Substitutions in a nanobody designed against a heavy-metal-associated domain-containing protein

The target was a heavy-metal-associated domain-containing protein from Paeniroseomonas aquatica.

Target sequence, possibly a single domain of the protein: MATTLVRPLTFPLWEGPSDELSRFSEVGMVAFRIPNMRCGGCARSVTAALRGVAPASEIRVDMERHEVTVEGGADADALAFALRQAGFKGERLAA

Starting nanobody (VHH) sequence, numbered sequentially along the chain: DVQLVESGGGLVHPGGSLRLSCAASGRTEYVNEYGWFRQAPGKDREFVAAIRVRRGRTYYADSVQGRFTISRDNDKNSVYLQMNSLKPEDTAVYYCAANEAVFTDFKPEYFDYWGRGTQVTVSS

Predicted complex (target, then binder):
Amino acid sequence: MATTLVRPLTFPLWEGPSDELSRFSEVGMVAFRIPNMRCGGCARSVTAALRGVAPASEIRVDMERHEVTVEGGADADALAFALRQAGFKGERLAA
Amino acid sequence: DVQLVESGGGLVHPGGSLRLSCAASGRTEYVNEYGWFRQAPGKDREFVAAIRVRRGRTYYADSVQGRFTISRDNDKNSVYLQMNSLKPEDTAVYYCAANEAVFTDFKPEYFDYWGRGTQVTVSS
């Protein structure tokens, strides 16, 4: 699943000096604040829950801010549900 | 259930180079980040370098920036640390570590899997 598409906000890949507008965008980056994610064991549980919904996505954890991000277009409502089922309340961060 | 085995440690004179290797086995398809940490006698384990699996981005502690290079061989599930311009203060046991999440900071307690370590000694 992956579309990406073609919006200027997808320039993190190396494209050389050429412009892009490309075709593909990184759509569907989803971020949550999870106040009760306070230790590495919590971060592992959060990651496992999110991986169940988004097995191919990169999942990034910021323990200082108690935040997690999921790239790759997974559905935000499904991610939030998975966090809740694992015992974490994920507050969706505005994009 | 990832196993990590380090090799390549040894004794070297200041200014010399060593290349450490870390062979990963087991359920490595779930690993998203590898790192190297080190622990000098009497000190806490500290971050040295990390590499993300998916995009290959690398990170280094300030004390090794420009001298050490982390790299990864996707086909062999191996991670390497090229250490150049070695100094006596680089003397430590070096540990390979791996994680299923990617953290924005690199504290040892965030890493799920650890190797047994390999000794690096930089001495005249």

All structures and binding effects described here were computed, and none was measured.

In the first step, Glu100Asp and Phe103Asp, both in the binder's CDR3, made it inferior to the starting design in predicted binding. The pair shortened one acidic side chain and replaced an aromatic ring with a carboxylate. Neither design could be placed reliably on the target, so no contact explained the loss. The starting design remained the template, the best design so far on which each step was built.

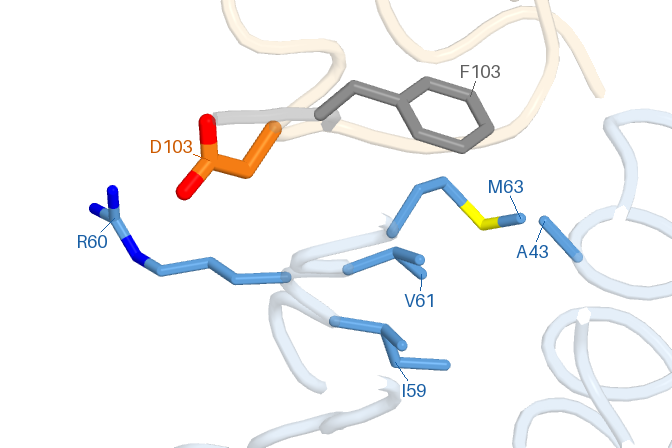
Phe103Asp near target Ala43, Val61 and Met63, with the old side chain in gray, the new one in orange and target residues in blue. Here and below, any dashes link polar atoms that lie close in one sampled model; the text goes by what most predictions agree on, which may be fewer bonds.

Phe103Pro and Thr104Pro were assessed together, and the computed verdict was a loss. Proline restricts the backbone and lacks an amide hydrogen to donate, so consecutive prolines may have limited how CDR3 could bend and hydrogen bond. Without a dependable pose for either design, this remained an inference. Both substitutions were discarded.

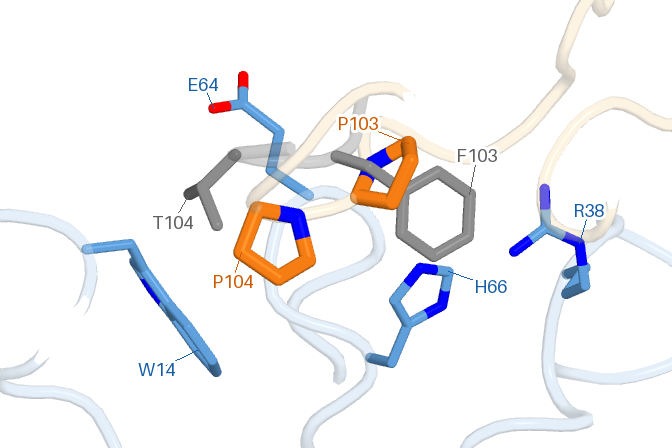
Phe103Pro and Thr104Pro, with the old binder laid onto the new pose, near target Trp14, Arg38, Glu64 and His66.

In modelled binding, the Val102Ile variant was essentially unchanged. The substitution added one carbon to a branched, nonpolar side chain in CDR3, preserving its character. The binder's placement stayed uncertain, and the template kept its valine.

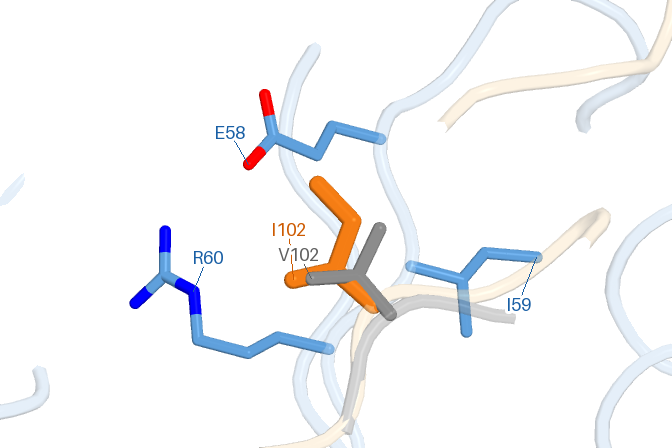
Val102Ile beside target Glu58, Ile59 and Arg60.

With Tyr110Val included, the binder was expected to underperform the template. A large aromatic side chain late in CDR3 gave way to a small aliphatic one. The ring may have supported the loop or met the target, but neither model was certain enough to tell. Tyrosine was retained.

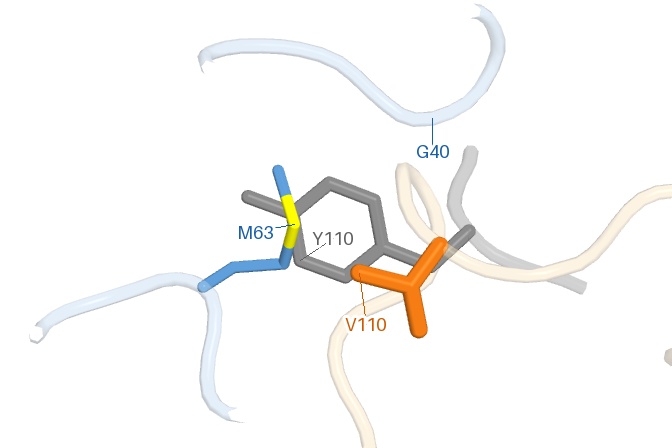
Tyr110Val with target Gly40 and Met63.

Glu100His and Thr104Asp together left the binder on par with the template in predicted binding. In effect, they moved a negative charge four residues along CDR3. No trustworthy pose emerged, and it was unclear whether each was harmless or their effects cancelled. Neither was carried forward.

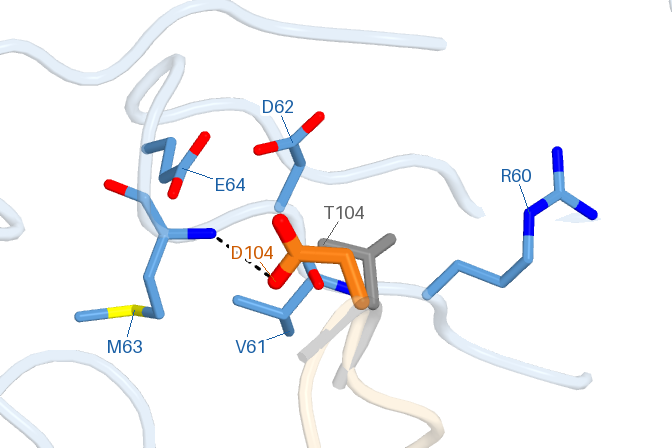
Thr104Asp alongside the target segment from Arg60 to Glu64.

The next step combined Asn32Leu in CDR1, Arg52Val in CDR2 and Tyr110Asn in CDR3, and the predicted verdict was a loss. The binding geometry was still unresolved. Removing the binder's Tyr110 had already been unfavorable alone, which made it a plausible cause, although the three effects could not be separated. The template stayed as it was.

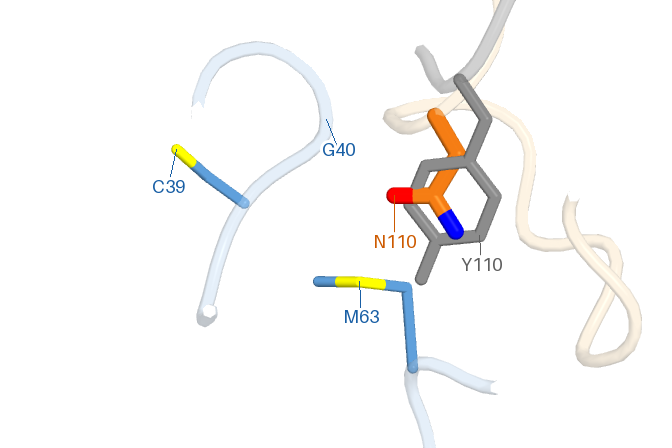
Tyr110Asn near target Cys39, Gly40 and Met63.

In computed binding, the variant carrying Val31Ile and Asn32Leu in CDR1 was improved. The binder now adopted a well-defined pose, with its Leu32 resting against Glu58 on a target strand, while its Ile31 made no consistent contact. Leucine may have suited the aliphatic part of the glutamate side chain, but neither substitution was tested alone. Both entered the template.

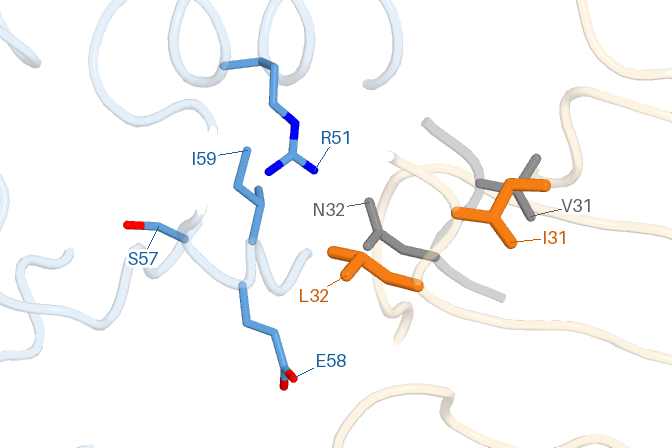
Asn32Leu and Val31Ile with target Arg51, Ser57, Glu58 and Ile59.

With Arg57Thr, Val102Ile and Phe103Tyr included, the binder was predicted to outbind the template. Its position 57, in CDR2, had no stable target contact before or after. In CDR3, Ile102 kept valine's backbone hydrogen bonds to the backbone of target Ile59 and Val61 and its packing against Arg60, though contact with Glu58 was absent in this model. Binder Tyr103 covered the same nonpolar patch as phenylalanine, formed by target Ala43, Val61 and Met63. Such similar contacts did not explain the gain, and all three substitutions were adopted as a group.

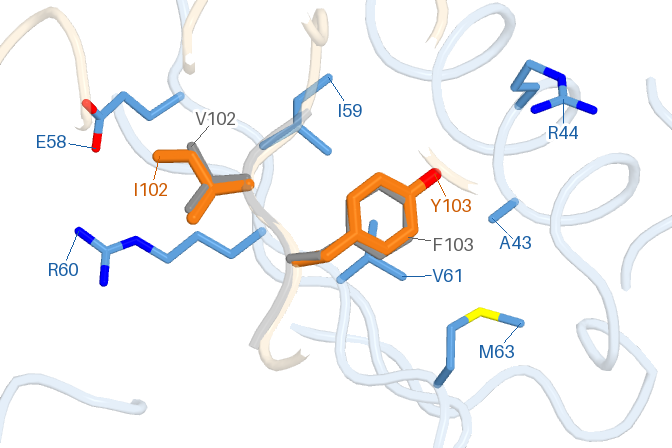
Val102Ile and Phe103Tyr with target Ala43, Glu58 to Val61, and Met63.

Phe106His made the binder superior to the template in predicted binding. Neither side chain at this CDR3 position engaged the target consistently. Elsewhere, binder Leu32 gained contact with target Ile59, and binder Glu100 exchanged a backbone hydrogen bond to target Arg51 for a salt bridge with it. The smaller, more polar ring may therefore have acted indirectly, by altering how the loop settled. His106 was kept.

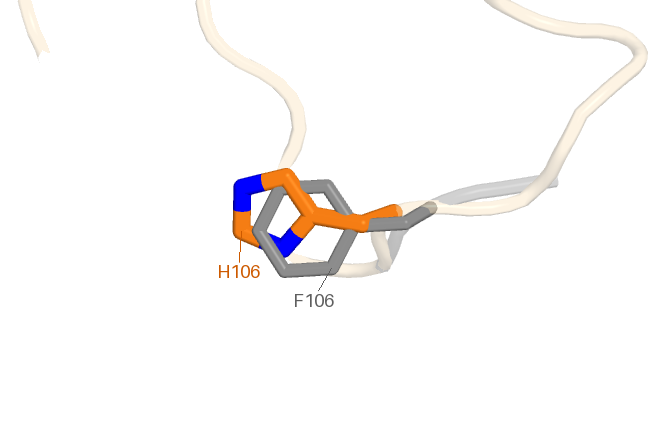
Phe106His, with no target residue close enough to be drawn.

Arg54Asn and Asp105His were evaluated as a pair, and the modelled verdict was a loss. In CDR2, Arg54 had hydrogen bonded to the backbone of target Ala56 and lain against Ala56 and Glu58, whereas the shorter asparagine only grazed Glu58. In CDR3, His105 contacted target Glu64 without the like-charge pairing of the aspartate. The pose also shifted, and binder Glu100 reverted from a salt bridge to a backbone hydrogen bond with target Arg51. These losses may have outweighed any relief of repulsion, and the pair was dropped.

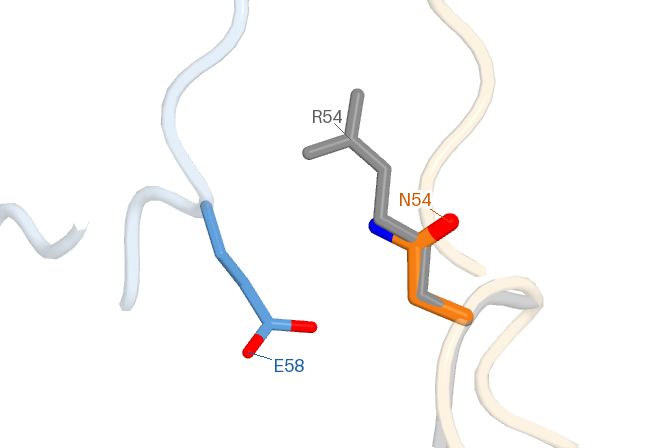
Arg54Asn and target Glu58, with the old binder laid onto the new pose.

In predicted binding, the variant with Tyr30Lys, Arg54Asn and Tyr110Thr was severely impaired. In the template, binder Tyr30 lay against target Arg51, binder Arg54 against target Ala56 and Glu58, and binder Tyr110 against target Met63. The variant could no longer be positioned reliably. Disturbing contacts in all three CDRs, while introducing a positive charge where the binder had met an arginine, was a likely cause. None of the substitutions was retained.

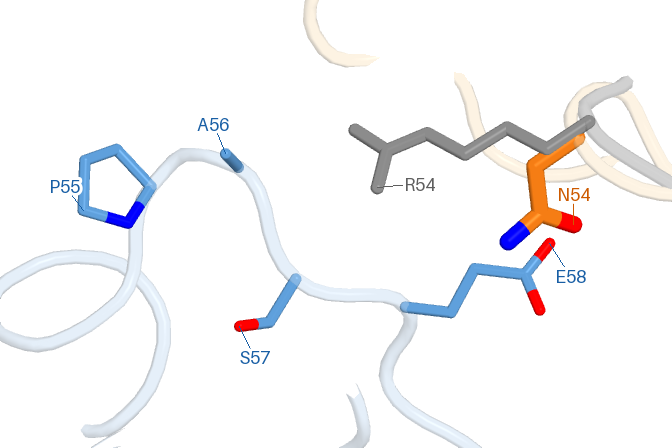
Arg54Asn, with the variant laid onto the earlier design's pose, beside target Pro55 to Glu58.

With Asn99Ala in place, the binder was expected to bind more strongly than the template. Neither residue, near the base of CDR3, held a lasting contact with the target, so the interface offered no direct explanation. A small nonpolar side chain may have fitted the loop's bound shape more easily. Ala99 joined the template.

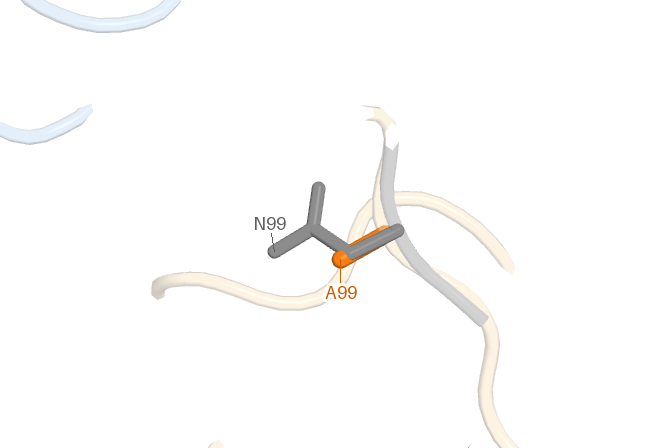
Asn99Ala, with no target residue near enough to appear.

Leu32Arg and Ile102Asn made the binder far inferior to the template in computed binding. Binder Leu32 had rested on target Glu58 and Ile59, and binder Ile102 on Glu58 and Arg60. The new Arg32 formed a salt bridge with target Glu58 and hydrogen bonds to the backbone of Ala56 and Ser57, but approached the target's positive Arg51. The new Asn102 kept the backbone pairing and Arg60 contact, and hydrogen bonded to Glu58.

Although binder Arg54 also gained a salt bridge to target Glu58, binder Arg55 lost its bridges to Glu58 and Glu71, and binder Glu100 lost its bridge to Arg51. The added polar contacts apparently did not repay the loss of nonpolar packing and established charge pairs. Both substitutions were rejected.

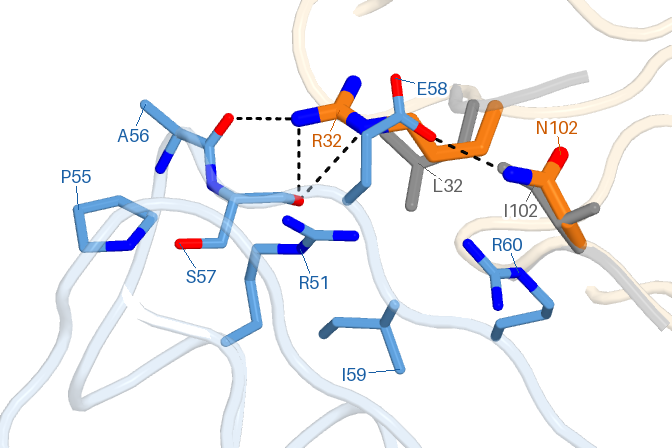
Ile102Asn and Leu32Arg with target Arg51 and the segment from Pro55 to Arg60.

Arg55Gly and Ala101Arg were assessed next, and the predicted verdict was a large loss. In CDR2, Arg55 had formed salt bridges with target Glu58 and Glu71, while Ala101 in CDR3 had sat against Thr47 on the target helix. No credible pose was found for the variant. Glycine offered no side chain to the acidic patch, and arginine may have been too bulky beside the helix, so either could have been responsible. The template was unaltered.

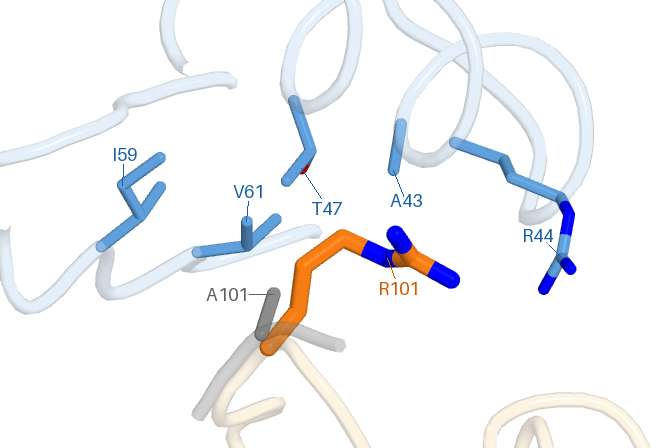
Ala101Arg among target Ala43, Arg44, Thr47, Ile59 and Val61.

In modelled binding, the variant combining Leu32Ile, Tyr103Ser and Glu109Gln was greatly impaired, and its placement became uncertain. Binder Leu32 had contacted target Glu58 and Ile59, and binder Glu109 had only brushed target Arg44. Serine was too small to replace the ring over target Ala43, Val61 and Met63, which seemed the likeliest cause, although altered branching at position 32 or the lost charge could have contributed. All three were set aside.

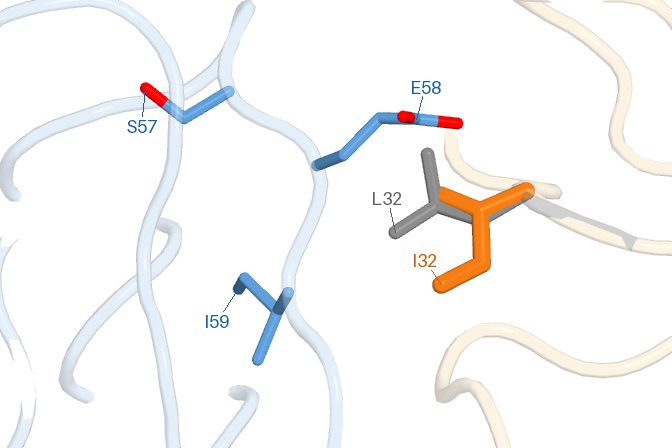
Leu32Ile, with the variant laid onto the earlier design's pose, near target Ser57, Glu58 and Ile59.

With Arg52Thr and Asp105Glu included, the binder was predicted to outbind the template. In CDR2, Arg52 had formed salt bridges with target Glu58 and Glu71 but lay near the like-charged Arg60, whereas threonine made only marginal contact with Glu58. In CDR3, the longer Glu105 reached target Glu64 and lay against it, with the like charges still close. Binder Arg54 lost contact with target Glu58, and binder Arg55 now neared target Arg60. Less crowding of positive charge may have been worth more than the lost salt bridges, but the effects were not isolated. Both substitutions were carried forward.

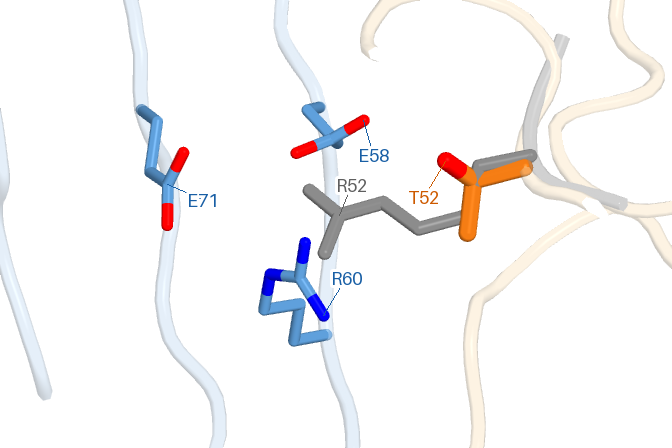
Arg52Thr with target Glu58, Arg60 and Glu71.

Tyr30Gly, Leu32Gln and Arg54Phe left the binder level with the template in predicted binding. Gly30 gave up most of the contact with target Arg51. Gln32 preserved leucine's packing on target Glu58 and Ile59 and added hydrogen bonds to the backbone of Ser57 and Ile59. Phe54 lost the hydrogen bond to target Ala56 but spread across Ala56, Ser57 and Glu58. Further hydrogen bonds linked binder Thr52 and Arg55 to target Glu58, and binder Tyr59 to target Arg60. Gains and losses may have balanced, and the template was kept.

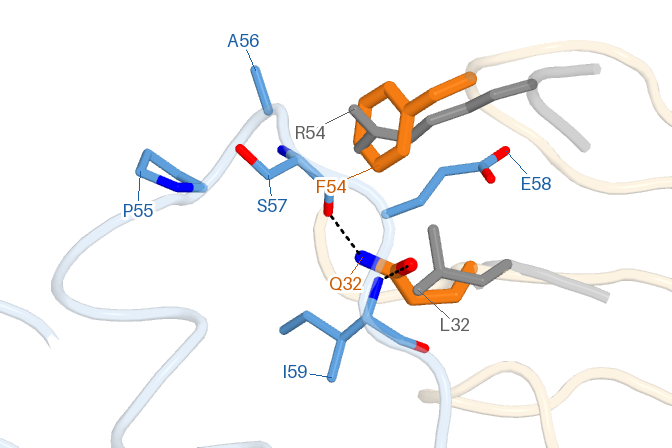
Arg54Phe and Leu32Gln along target Pro55 to Ile59.

Ile102Lys was evaluated alone, and the computed verdict was a large loss. Lysine kept the backbone pairing with target Ile59 and Val61 and formed a salt bridge with Glu58, but brought its charge close to target Arg60. Among other rearrangements, binder Arg55 lost its salt bridges to target Glu58 and Glu71. The lysine probably both repelled Arg60 and competed for Glu58, problems that an uncharged side chain would avoid. Isoleucine stayed.

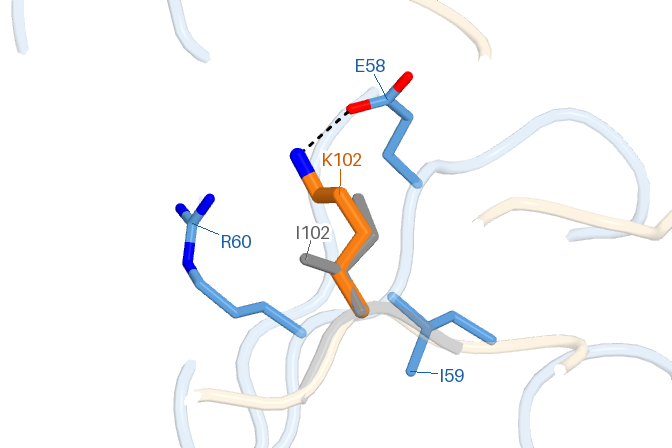
Ile102Lys beside target Glu58, Ile59 and Arg60.

In predicted binding, the Arg55Tyr variant was about unchanged. The arginine had formed salt bridges with target Glu26, Glu58 and Glu71 while lying near Arg60. Tyrosine instead lay against Glu58 and Glu71 and hydrogen bonded to the latter, and binder Tyr59 gained a hydrogen bond to target Arg60. These contacts, with reduced repulsion, apparently compensated for the salt bridges. The template retained Arg55.

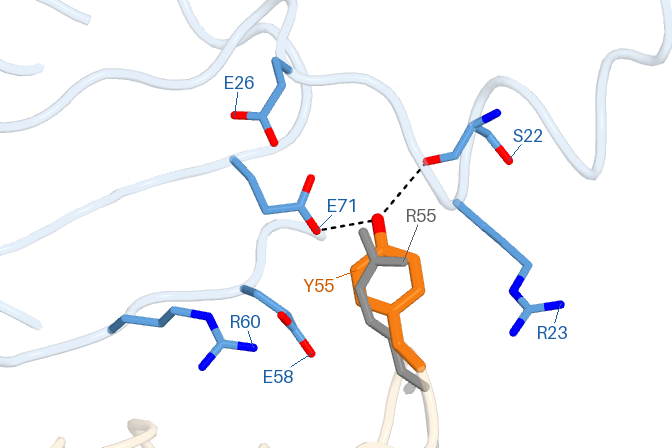
Arg55Tyr with target Glu26, Glu58, Arg60 and Glu71.

The best design overall carried Val31Ile, Asn32Leu, Arg52Thr, Arg57Thr, Asn99Ala, Val102Ile, Phe103Tyr, Asp105Glu and Phe106His. Its predicted binding was far better than that of the starting design, and its interface was modelled with confidence.

Final sequence: DVQLVESGGGLVHPGGSLRLSCAASGRTEYILEYGWFRQAPGKDREFVAAITVRRGTTYYADSVQGRFTISRDNDKNSVYLQMNSLKPEDTAVYYCAAAEAIYTEHKPEYFDYWGRGTQVTVSS

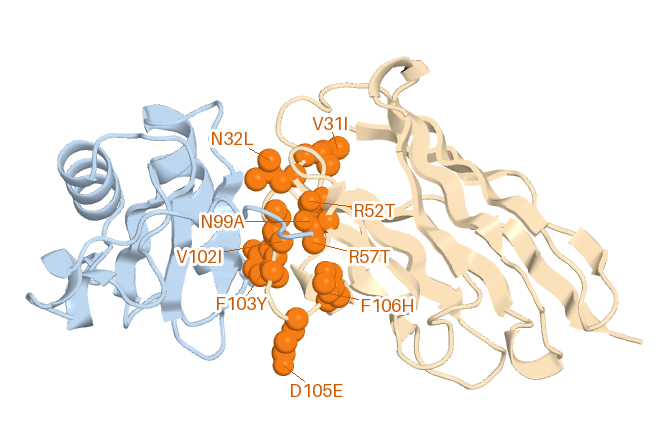
The whole final complex, with the target in pale blue, the binder in pale orange and side chains that differ from the start as orange spheres.

Taken together, the predictions favored a binder whose CDR3 paired with a target strand, joining the backbone of binder positions 102 and 104 to that of target Ile59 and Val61. Position 102 suited a branched nonpolar residue between the opposite charges of target Glu58 and Arg60, and position 103 an aromatic ring over target Ala43, Val61 and Met63. The favored CDR3 also kept a small Ala101 by the target helix and Tyr110 against target Met63, while its Glu100 and Asp112 formed salt bridges with target Arg51 and Arg44, respectively. Binder Ala99 and His106 each improved predicted binding without steady contact.

Around this core, the models favored leucine at binder position 32 against target Glu58 and Ile59, with glutamine tolerated in one combination. Large side chains suited binder positions 54 and 55, where arginine was retained but variants with aromatic residues fared comparably. The smaller threonine at position 52 was favored as part of a pair.

The predictions argued most directly against lysine at binder position 102 and against losing the ring of Tyr110. Combined substitutions also cautioned against prolines in the pairing segment, nonaromatic residues at 103, arginine at 32 or 101, asparagine at 54 or 102, and glycine at 55. Additional salt bridges to target Glu58 were a poor guide to predicted binding when they displaced existing partners or brought positive charge near the target's Arg51 or Arg60.